Biochemist: The target is a 7,8-dihydro-8-oxoguanine triphosphatase-like protein from Cynipoidea.

Target sequence: MMASEKEKLFTLVFVKNENGGNPQILLGLKKKGFDQGMWNGFGGKVEINESILEGALRELREECGLTGELKKLGVLHFHGREEETILVVHVLHTYSYNGAIIESEEMQPKWFGIKEIPFGEMKEDARFWFDHMLKGKFFKGYFRYENDRVIDHNIDELTKLEEN

Starting nanobody, numbered sequentially: QVQLQESGGGLVQAGGSLRLSCAASGYTFRASAEGWYRQAPGKEREFVAAIRGSGKTVYADSVKGRFTISRDNAKNTVYLQMNSLKPEDTAVYYCAAELSYYDPDLYWGQGTQVTVSS

Predicted structure:
Amino acid sequence: MMASEKEKLFTLVFVKNENGGNPQILLGLKKKGFDQGMWNGFGGKVEINESILEGALRELREECGLTGELKKLGVLHFHGREEETILVVHVLHTYSYNGAIIESEEMQPKWFGIKEIPFGEMKEDARFWFDHMLKGKFFKGYFRYENDRVIDHNIDELTKLEEN
Amino acid sequence: QVQLQESGGGLVQAGGSLRLSCAASGYTFRASAEGWYRQAPGKEREFVAAIRGSGKTVYADSVKGRFTISRDNAKNTVYLQMNSLKPEDTAVYYCAAELSYYDPDLYWGQGTQVTVSS
């Protein structure tokens, strides 16, 4: 029970397009603030009384105007020191999306070809798990950050996701 | 408990300089990023500058070339050197910290007033 207050739940959604055999992925650029100039998928904190899927859909709509049939692929755990909150990020994807992409003053969505993913302008952990996500494989990951750098990690490919 | 305490604000003539400090406590892991926002009366709080744990710096366009952010890890303190100050830099300056890599929530200080007179 007390351990549950050490976890914050987040979602991260990747919208994909087959594009006639030339697959693409939609990423968003942060336009202002601490993360200015970085790309990521779409997501955020899961609200009270919201399921993971409900939170993922809400954040996708809010950040880029899309909705879709989201499927869970993986879970990432980000650890700090013992007294810190553990961040649990649920990774989902979709090929079945609807709506018009919205650009805001804070977020600029853009399609990238798989070979053109801008890892150097993304959080450092992405290099370790993006291939699993891009191929639609199930996975779980563990990361420890210190000084904005990955200092320890582990990625396990799974045959199926656990229900939760 | 995370606590951020700003200091170094005050009254300065246009063209002058000030150095703000932000001492951080209540966390034993270095923040993923620390930085500064400012808010003038009647305006929204705006981003000024940030320094990531990696050492990478980011600046708002309005302060590039005039402000420099730095960090002293031994003192767990972030500094904002403000040169060539202008009256439009007048604001309450807030220190902010991003403690966890994927957590977008910032922790805020109480703020320190900077007033630039012409």
């Amino acid at each position: 029970m007390m351990a549950s207050e050490k976890e914050k739940l987040f979602t991260l959604v990747f919208v994909k397009n087959e594009n006639g055999g030339n697959p693409q992925i939609l990423l968003g650029l942060k336009k202002k603030g601490f993360d200015q100039g970085m790309w990521n998928g779409f997501g955020g904190k899961v609200e009270i009384n919201e399921s993971i899927l409900e939170g993922a859909l809400r954040e996708l709509r809010e950040e880029c105007g899309l909705t879709g049939e989201l499927k869970k692929l993986g879970v990432l755990h980000f650890h700090g020191r013992e007294e810190e909150t553990i961040l649990v990020v649920h990774v989902l994807h979709t090929y079945s999306y609807n709506g018009a992409i919205i650009e805001s003053e804070e977020m600029q969505p853009k399609w990238f070809g798989i070979k053109e993913i801008p890892f150097g302008e993304m959080k450092e952990d992405a290099r370790f798990w993006f291939d699993h996500m891009l191929k639609g494989k199930f996975f779980k990951g563990y990361f420890r950050y210190e000084n904005d750098r990955v200092i320890d990690h582990n990625i396990d490919e799974l045959t199926k996701l656990e229900e939760n | 408990q995370v606590q951020l305490q700003e200091s170094g604000g005050g009254l300065v003539q246009a063209g002058g300089s000030l150095r703000l400090s932000c001492a951080a406590s209540g966390y034993t892991f270095r923040a993923s990023a620390e930085g500064w926002y400012r808010q003038a009366p009647g305006k929204e709080r705006e981003f000024v500058a940030a320094i990531r744990g990696s050492g990478k710096t980011v600046y708002a366009d309005s302060v590039k070339g005039r402000f420099t952010i730095s960090r002293d890890n031994a003192k767990n303190t972030v500094y904002l050197q403000m040169n060539s100050l202008k009256p439009e830099d007048t604001a309450v300056y807030y220190c902010a910290a991003e403690l966890s890599y994927y957590d977008p929530d910032l922790y805020w200080g109480q703020g320190t007033q900077v007033t630039v007179s012409s």

Structural biologist: Every structure and effect here is computed rather than measured.

Biochemist: Summarise the predicted binding consequence of Y101W/Y102R.

Structural biologist: Enhanced binding. In CDR3, W101 keeps the tyrosine's contacts with target K123 and Y145 and extends to M38 and D148. R102 turns a hydrogen bond with target D125 into a salt bridge, despite lying near the positive K123. Either could explain the gain, and this design becomes the template.

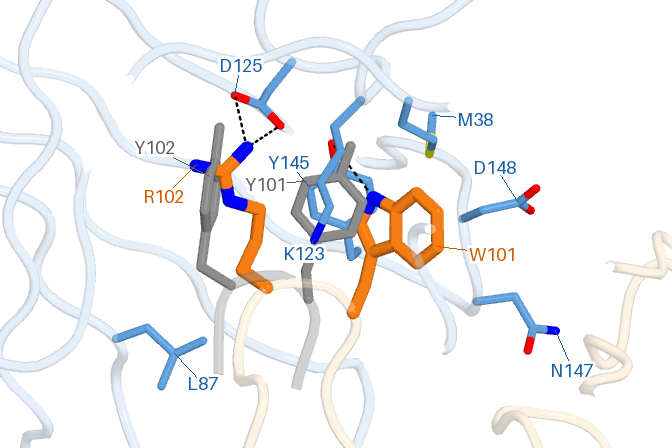
Y101W/Y102R, with old side chains gray, new ones orange and target residues, including M38, K123, D125 and Y145, blue. Here and below, any dashes link polar atoms that lie close in one sampled model; only those that persist from model to model count as bonds in the text.

Biochemist: Say what R30Y/S32G does to the interaction.

Structural biologist: It is predicted to loosen it greatly. In CDR1, R30 loses its backbone hydrogen bond to target N147, the tyrosine lies against target L87, and G32 has no stable contact. The whole nanobody shifts, and neither substitution can be singled out.

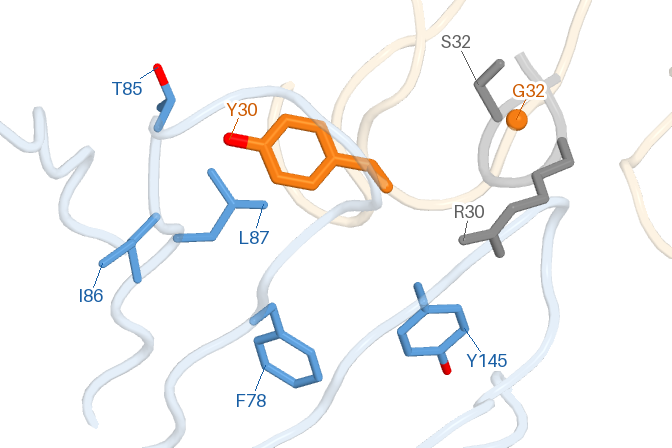
R30Y/S32G near target F78, L87 and Y145, with the old binder overlaid on the new pose.

Biochemist: Does S100Y leave binding unchanged?

Structural biologist: Yes, essentially, in the prediction. This CDR3 serine makes a backbone hydrogen bond to target E83, whereas tyrosine lies along H79, G80, E83 and L87 and bonds to the T85 backbone. The added contact brings no clear benefit, so S100 stays.

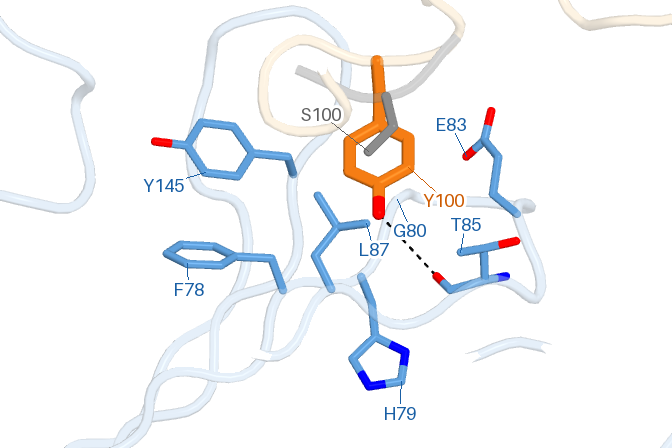
S100Y beside target H79, G80, E83, T85 and L87.

Biochemist: Evaluate A50L/P104I: better binder, worse binder or equivalent?

Structural biologist: A much worse predicted binder. In the template, A50 in CDR2 rests against target F34, and P104 in CDR3 against target F10. The variant cannot be placed reliably, so crowding of either ring is only a guess.

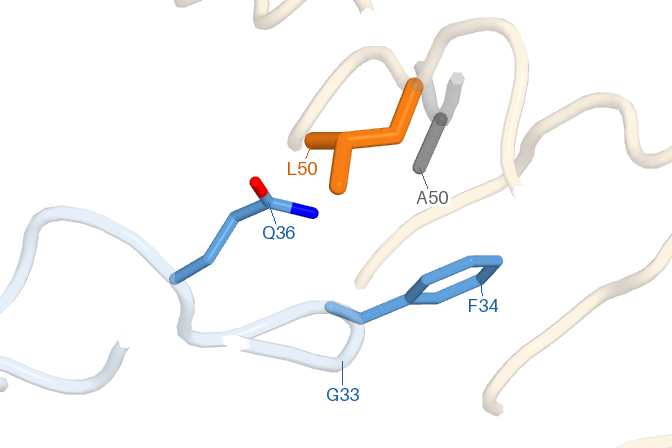
A50L with target G33, F34 and Q36.

Biochemist: What is the binding consequence of A50V/L106T?

Structural biologist: Sharply reduced predicted binding, again without a trustworthy pose. A50 and CDR3's L106 both normally touch target F34. Valine adds bulk on one side, while threonine removes hydrophobic surface on another. Both designs that enlarge A50 this way suffer, but each carries a second substitution.

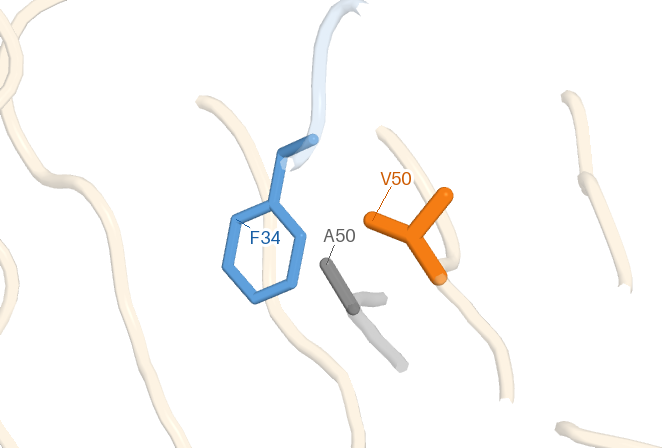
A50V beside target F34.

Biochemist: What does E98R do to the interaction?

Structural biologist: It tightens the modelled interaction. The CDR3 glutamate touches target F34 but sits near the negative D35. Arginine keeps the ring contact and forms a salt bridge with D35, replacing the one from binder R52, which now engages target Q36 and M38. Turning repulsion into attraction probably outweighs the proximity of target K123. E98R joins the template.

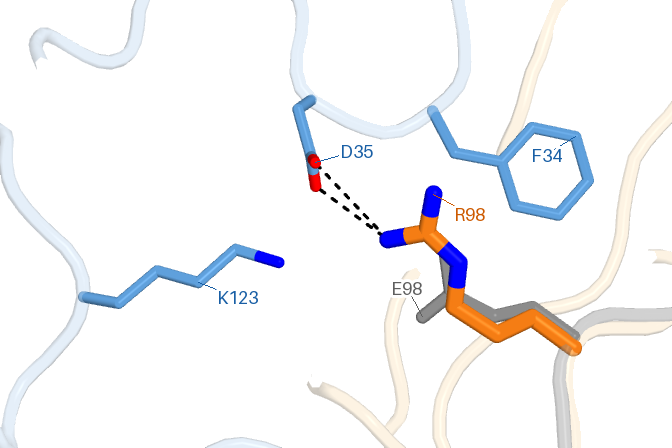
E98R among target F34, D35 and K123.

Biochemist: Does A31S/P104E leave binding unchanged?

Structural biologist: No, predicted binding goes down. Position 31 in CDR1 only grazes target N147 either way, and E104 still meets target F10. Binder R52 loses its hold on target Q36 and M38, but the contacts at the substituted positions don't explain the drop.

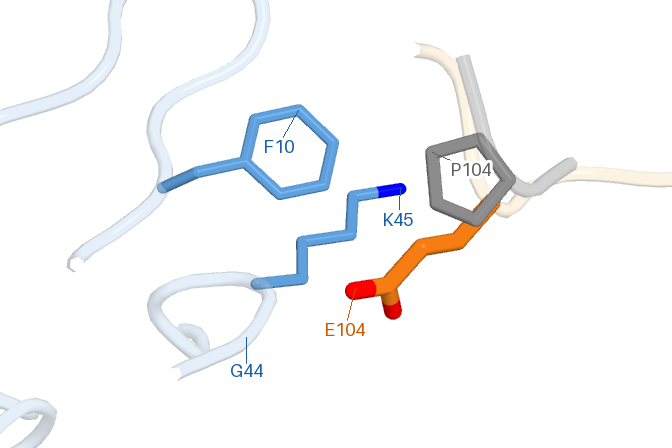
P104E near target F10, G44 and K45.

Biochemist: Is R30A/R52N better, worse or equivalent?

Structural biologist: Equivalent, as predicted. In CDR2, R52 gives up hydrogen bonds to the target's F34 and Q36 backbone and its contact with M38, while asparagine merely brushes D148. Binder A30 and G53 gain backbone hydrogen bonds to target N147, which may compensate. The template stands.

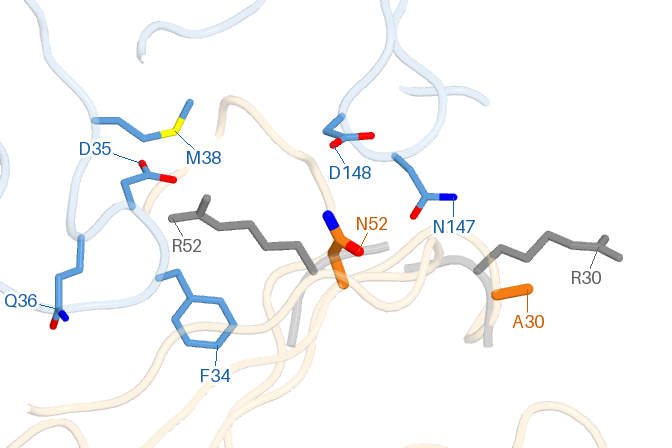
R30A/R52N with target F34, Q36, M38, N147 and D148.

Biochemist: Summarise the effect of T28Y.

Structural biologist: Predicted binding is unaltered. Neither threonine nor tyrosine makes a lasting target contact from this CDR1 position, so T28 stays.

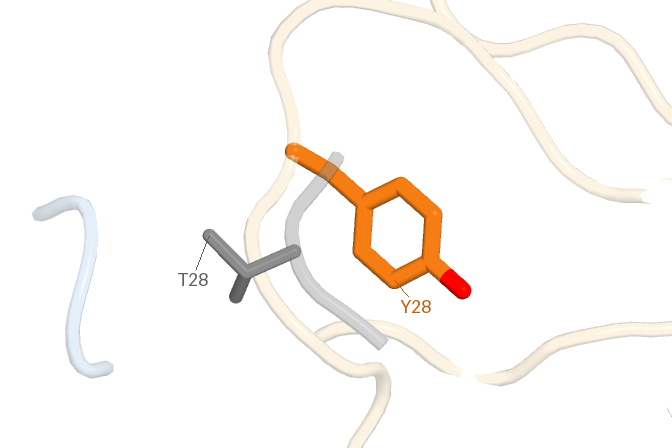
T28Y, with the old binder overlaid on the new pose and no target residue close enough to draw.

Biochemist: Say what G35I/A96G does.

Structural biologist: It greatly loosens the computed interaction. Binder G35, in CDR1, scarcely meets target F34, while isoleucine presses against G33 and F34. Glycine at 96 removes a CDR3 contact with that ring, and framework Y37 and F47 lose theirs too. The pair seems to disrupt the pocket that receives target F34.

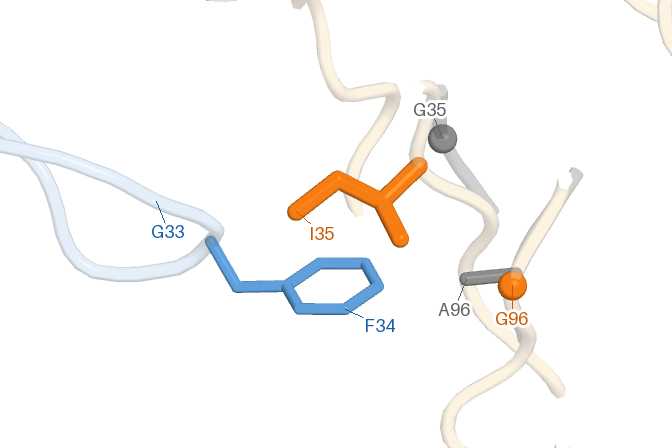
G35I/A96G beside target G33 and F34.

Biochemist: Does R52Y/D103F leave binding unchanged?

Structural biologist: No, predicted binding falls steeply. Y52 keeps the hydrogen bond to the target's F34 backbone but loses Q36 and M38. In CDR3, F103 trades the salt bridge with target K8 for contacts with F78 and E83, and binder D105 loses its bridge to target K45. Since R52 can be replaced in R30A/R52N, I suspect the lost charge pairs, though tyrosine could also contribute.

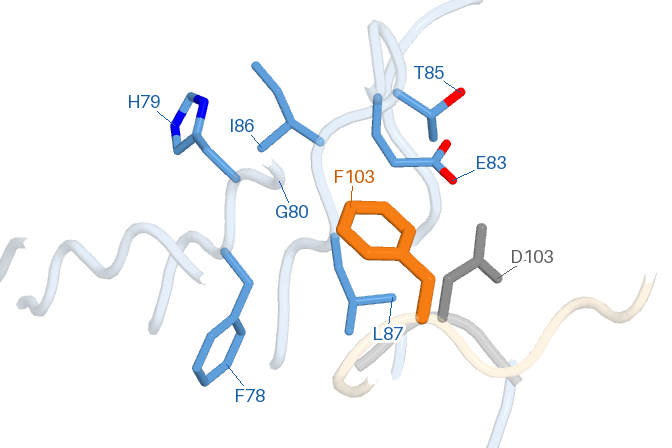
D103F near target F78, E83 and L87.

Biochemist: Evaluate T28S.

Structural biologist: An equivalent predicted binder. Serine, like threonine, finds no steady partner on the target, and the template is kept.

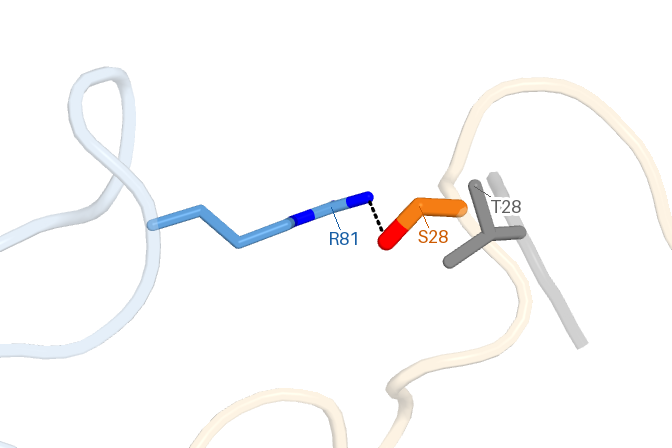
T28S with target R81.

Biochemist: What is the consequence of D105E?

Structural biologist: Essentially unaltered binding in the prediction. This CDR3 aspartate pairs with target K8 and K45, while the longer glutamate pairs only with K8. Keeping a negative charge here may be enough, but D105 stays.

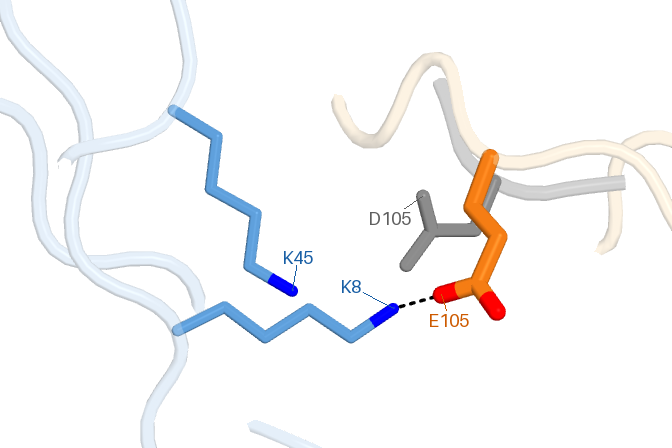
D105E with target K8 and K45.

Biochemist: What does G35N do to the interaction?

Structural biologist: It is predicted to loosen it. Asparagine makes hardly more contact with target F34 than glycine, yet binder Y37 loses that ring. Binder R52 and W101 now touch it, and R52 exchanges its hydrogen bonds to the target backbone for a salt bridge with D148. This lone substitution suggests that a side chain here disturbs how the ring sits.

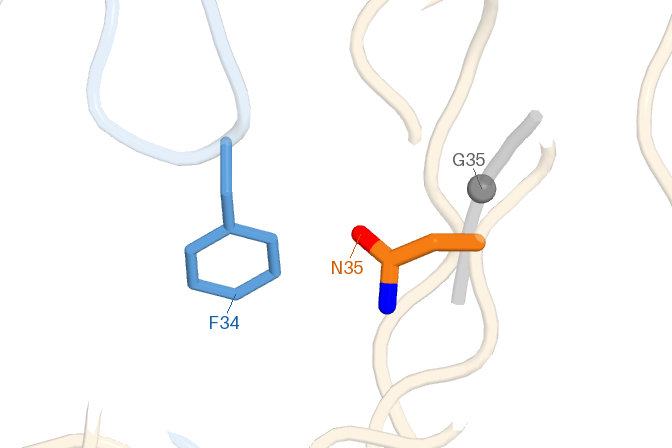
G35N beside target F34.

Biochemist: Does A31Q/E34F leave binding unchanged?

Structural biologist: Yes, predicted binding is about the same. Both are in CDR1: Q31 only skims target R81 and N147, and the new phenylalanine, like the glutamate, hardly reaches the target's own F34. Binder F47 and R52 lose some contacts without evident cost. Neither substitution is kept.

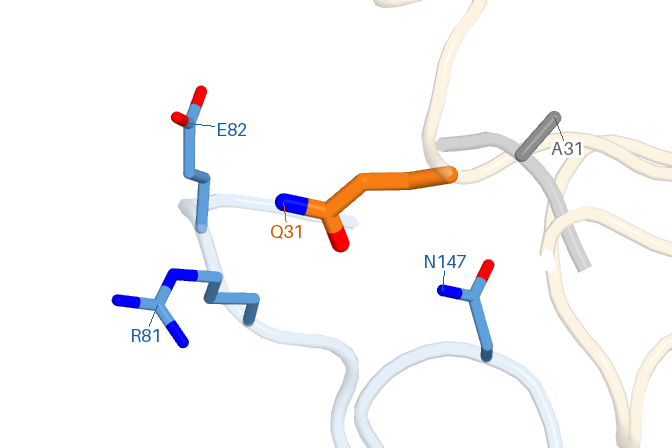
A31Q near target R81, E82 and N147.

Biochemist: Is G35L/S54F better, worse or equivalent?

Structural biologist: Far worse, by prediction. Leucine contacts target F34, but binder Y37, F47 and A50 all lose it. In CDR2, F54 gives up the serine's hydrogen bond to target D148. That bond also vanishes in R30A/R52N without a net penalty, so a filled pocket is the likelier cause.

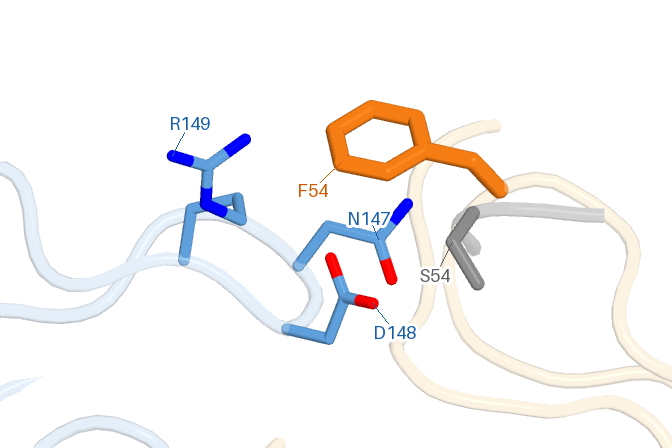
S54F near target N147, D148 and R149.

Biochemist: Summarise the consequence of W101I/P104D.

Structural biologist: Little change in predicted binding. Isoleucine loses target M38 but keeps K123, Y145 and D148, including the backbone hydrogen bond to K123. D104 still touches target F10, so an acid at 104 is not always costly. Binder G53 and S54 gain backbone hydrogen bonds to target D148, which may offset losses. The template stands.

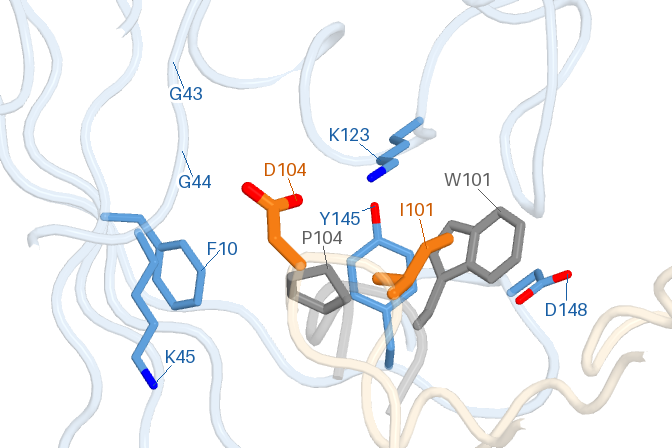
W101I/P104D with target F10, K123, Y145 and D148.

Biochemist: Say what T28E/A50S does to the interaction.

Structural biologist: Nothing notable; the modelled interaction holds. E28 has no stable target contact, and serine meets target F34 as alanine does, consistent with position 50 needing to stay small. Binder R52 swaps target F34, Q36 and M38 for a salt bridge with D148. Neither substitution is carried forward.

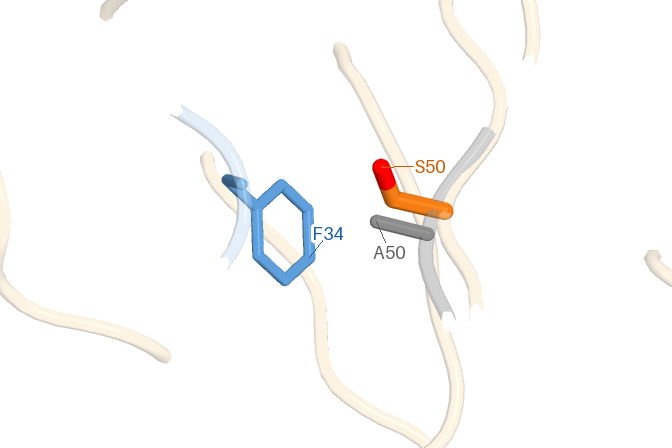
A50S beside target F34.

Biochemist: Which design is best overall?

Structural biologist: The one carrying E98R/Y101W/Y102R. It is predicted to bind far better than the starting nanobody, with a confidently modelled interface.

Final sequence: QVQLQESGGGLVQAGGSLRLSCAASGYTFRASAEGWYRQAPGKEREFVAAIRGSGKTVYADSVKGRFTISRDNAKNTVYLQMNSLKPEDTAVYYCAARLSWRDPDLYWGQGTQVTVSS

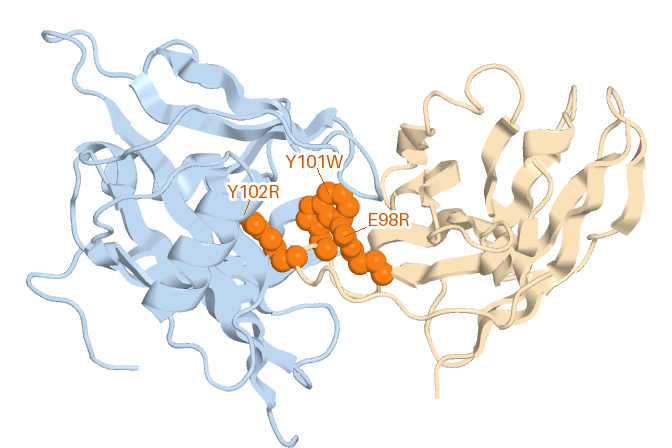
The final complex, with the target pale blue, the binder pale orange and the substituted side chains as orange spheres.

Biochemist: What does this target want from a binder?

Structural biologist: The predictions favor a pocket for target F34, lined by binder A33, Y37, F47, A50, A96, R98 and L106. They favor glycine at 35 and a small residue at 50, either alanine or serine. Every replacement tried at 35 separates binder Y37 from the ring and comes with weaker predicted binding.

Around that pocket, they favor matched charges: binder R98 against target D35, R102 against D125, and acids at 103 and 105 facing K8 and K45. Only the gain from R98 is isolated. Binder position 101 suits a hydrophobic side chain, tryptophan or isoleucine, against target K123 and Y145. Binder positions 28 and 100 accept the substitutions tried without clear benefit.

The predictions argue against an acid at 98, against crowding the F34 pocket and, less certainly, against trading the charge at 103 for an aromatic ring.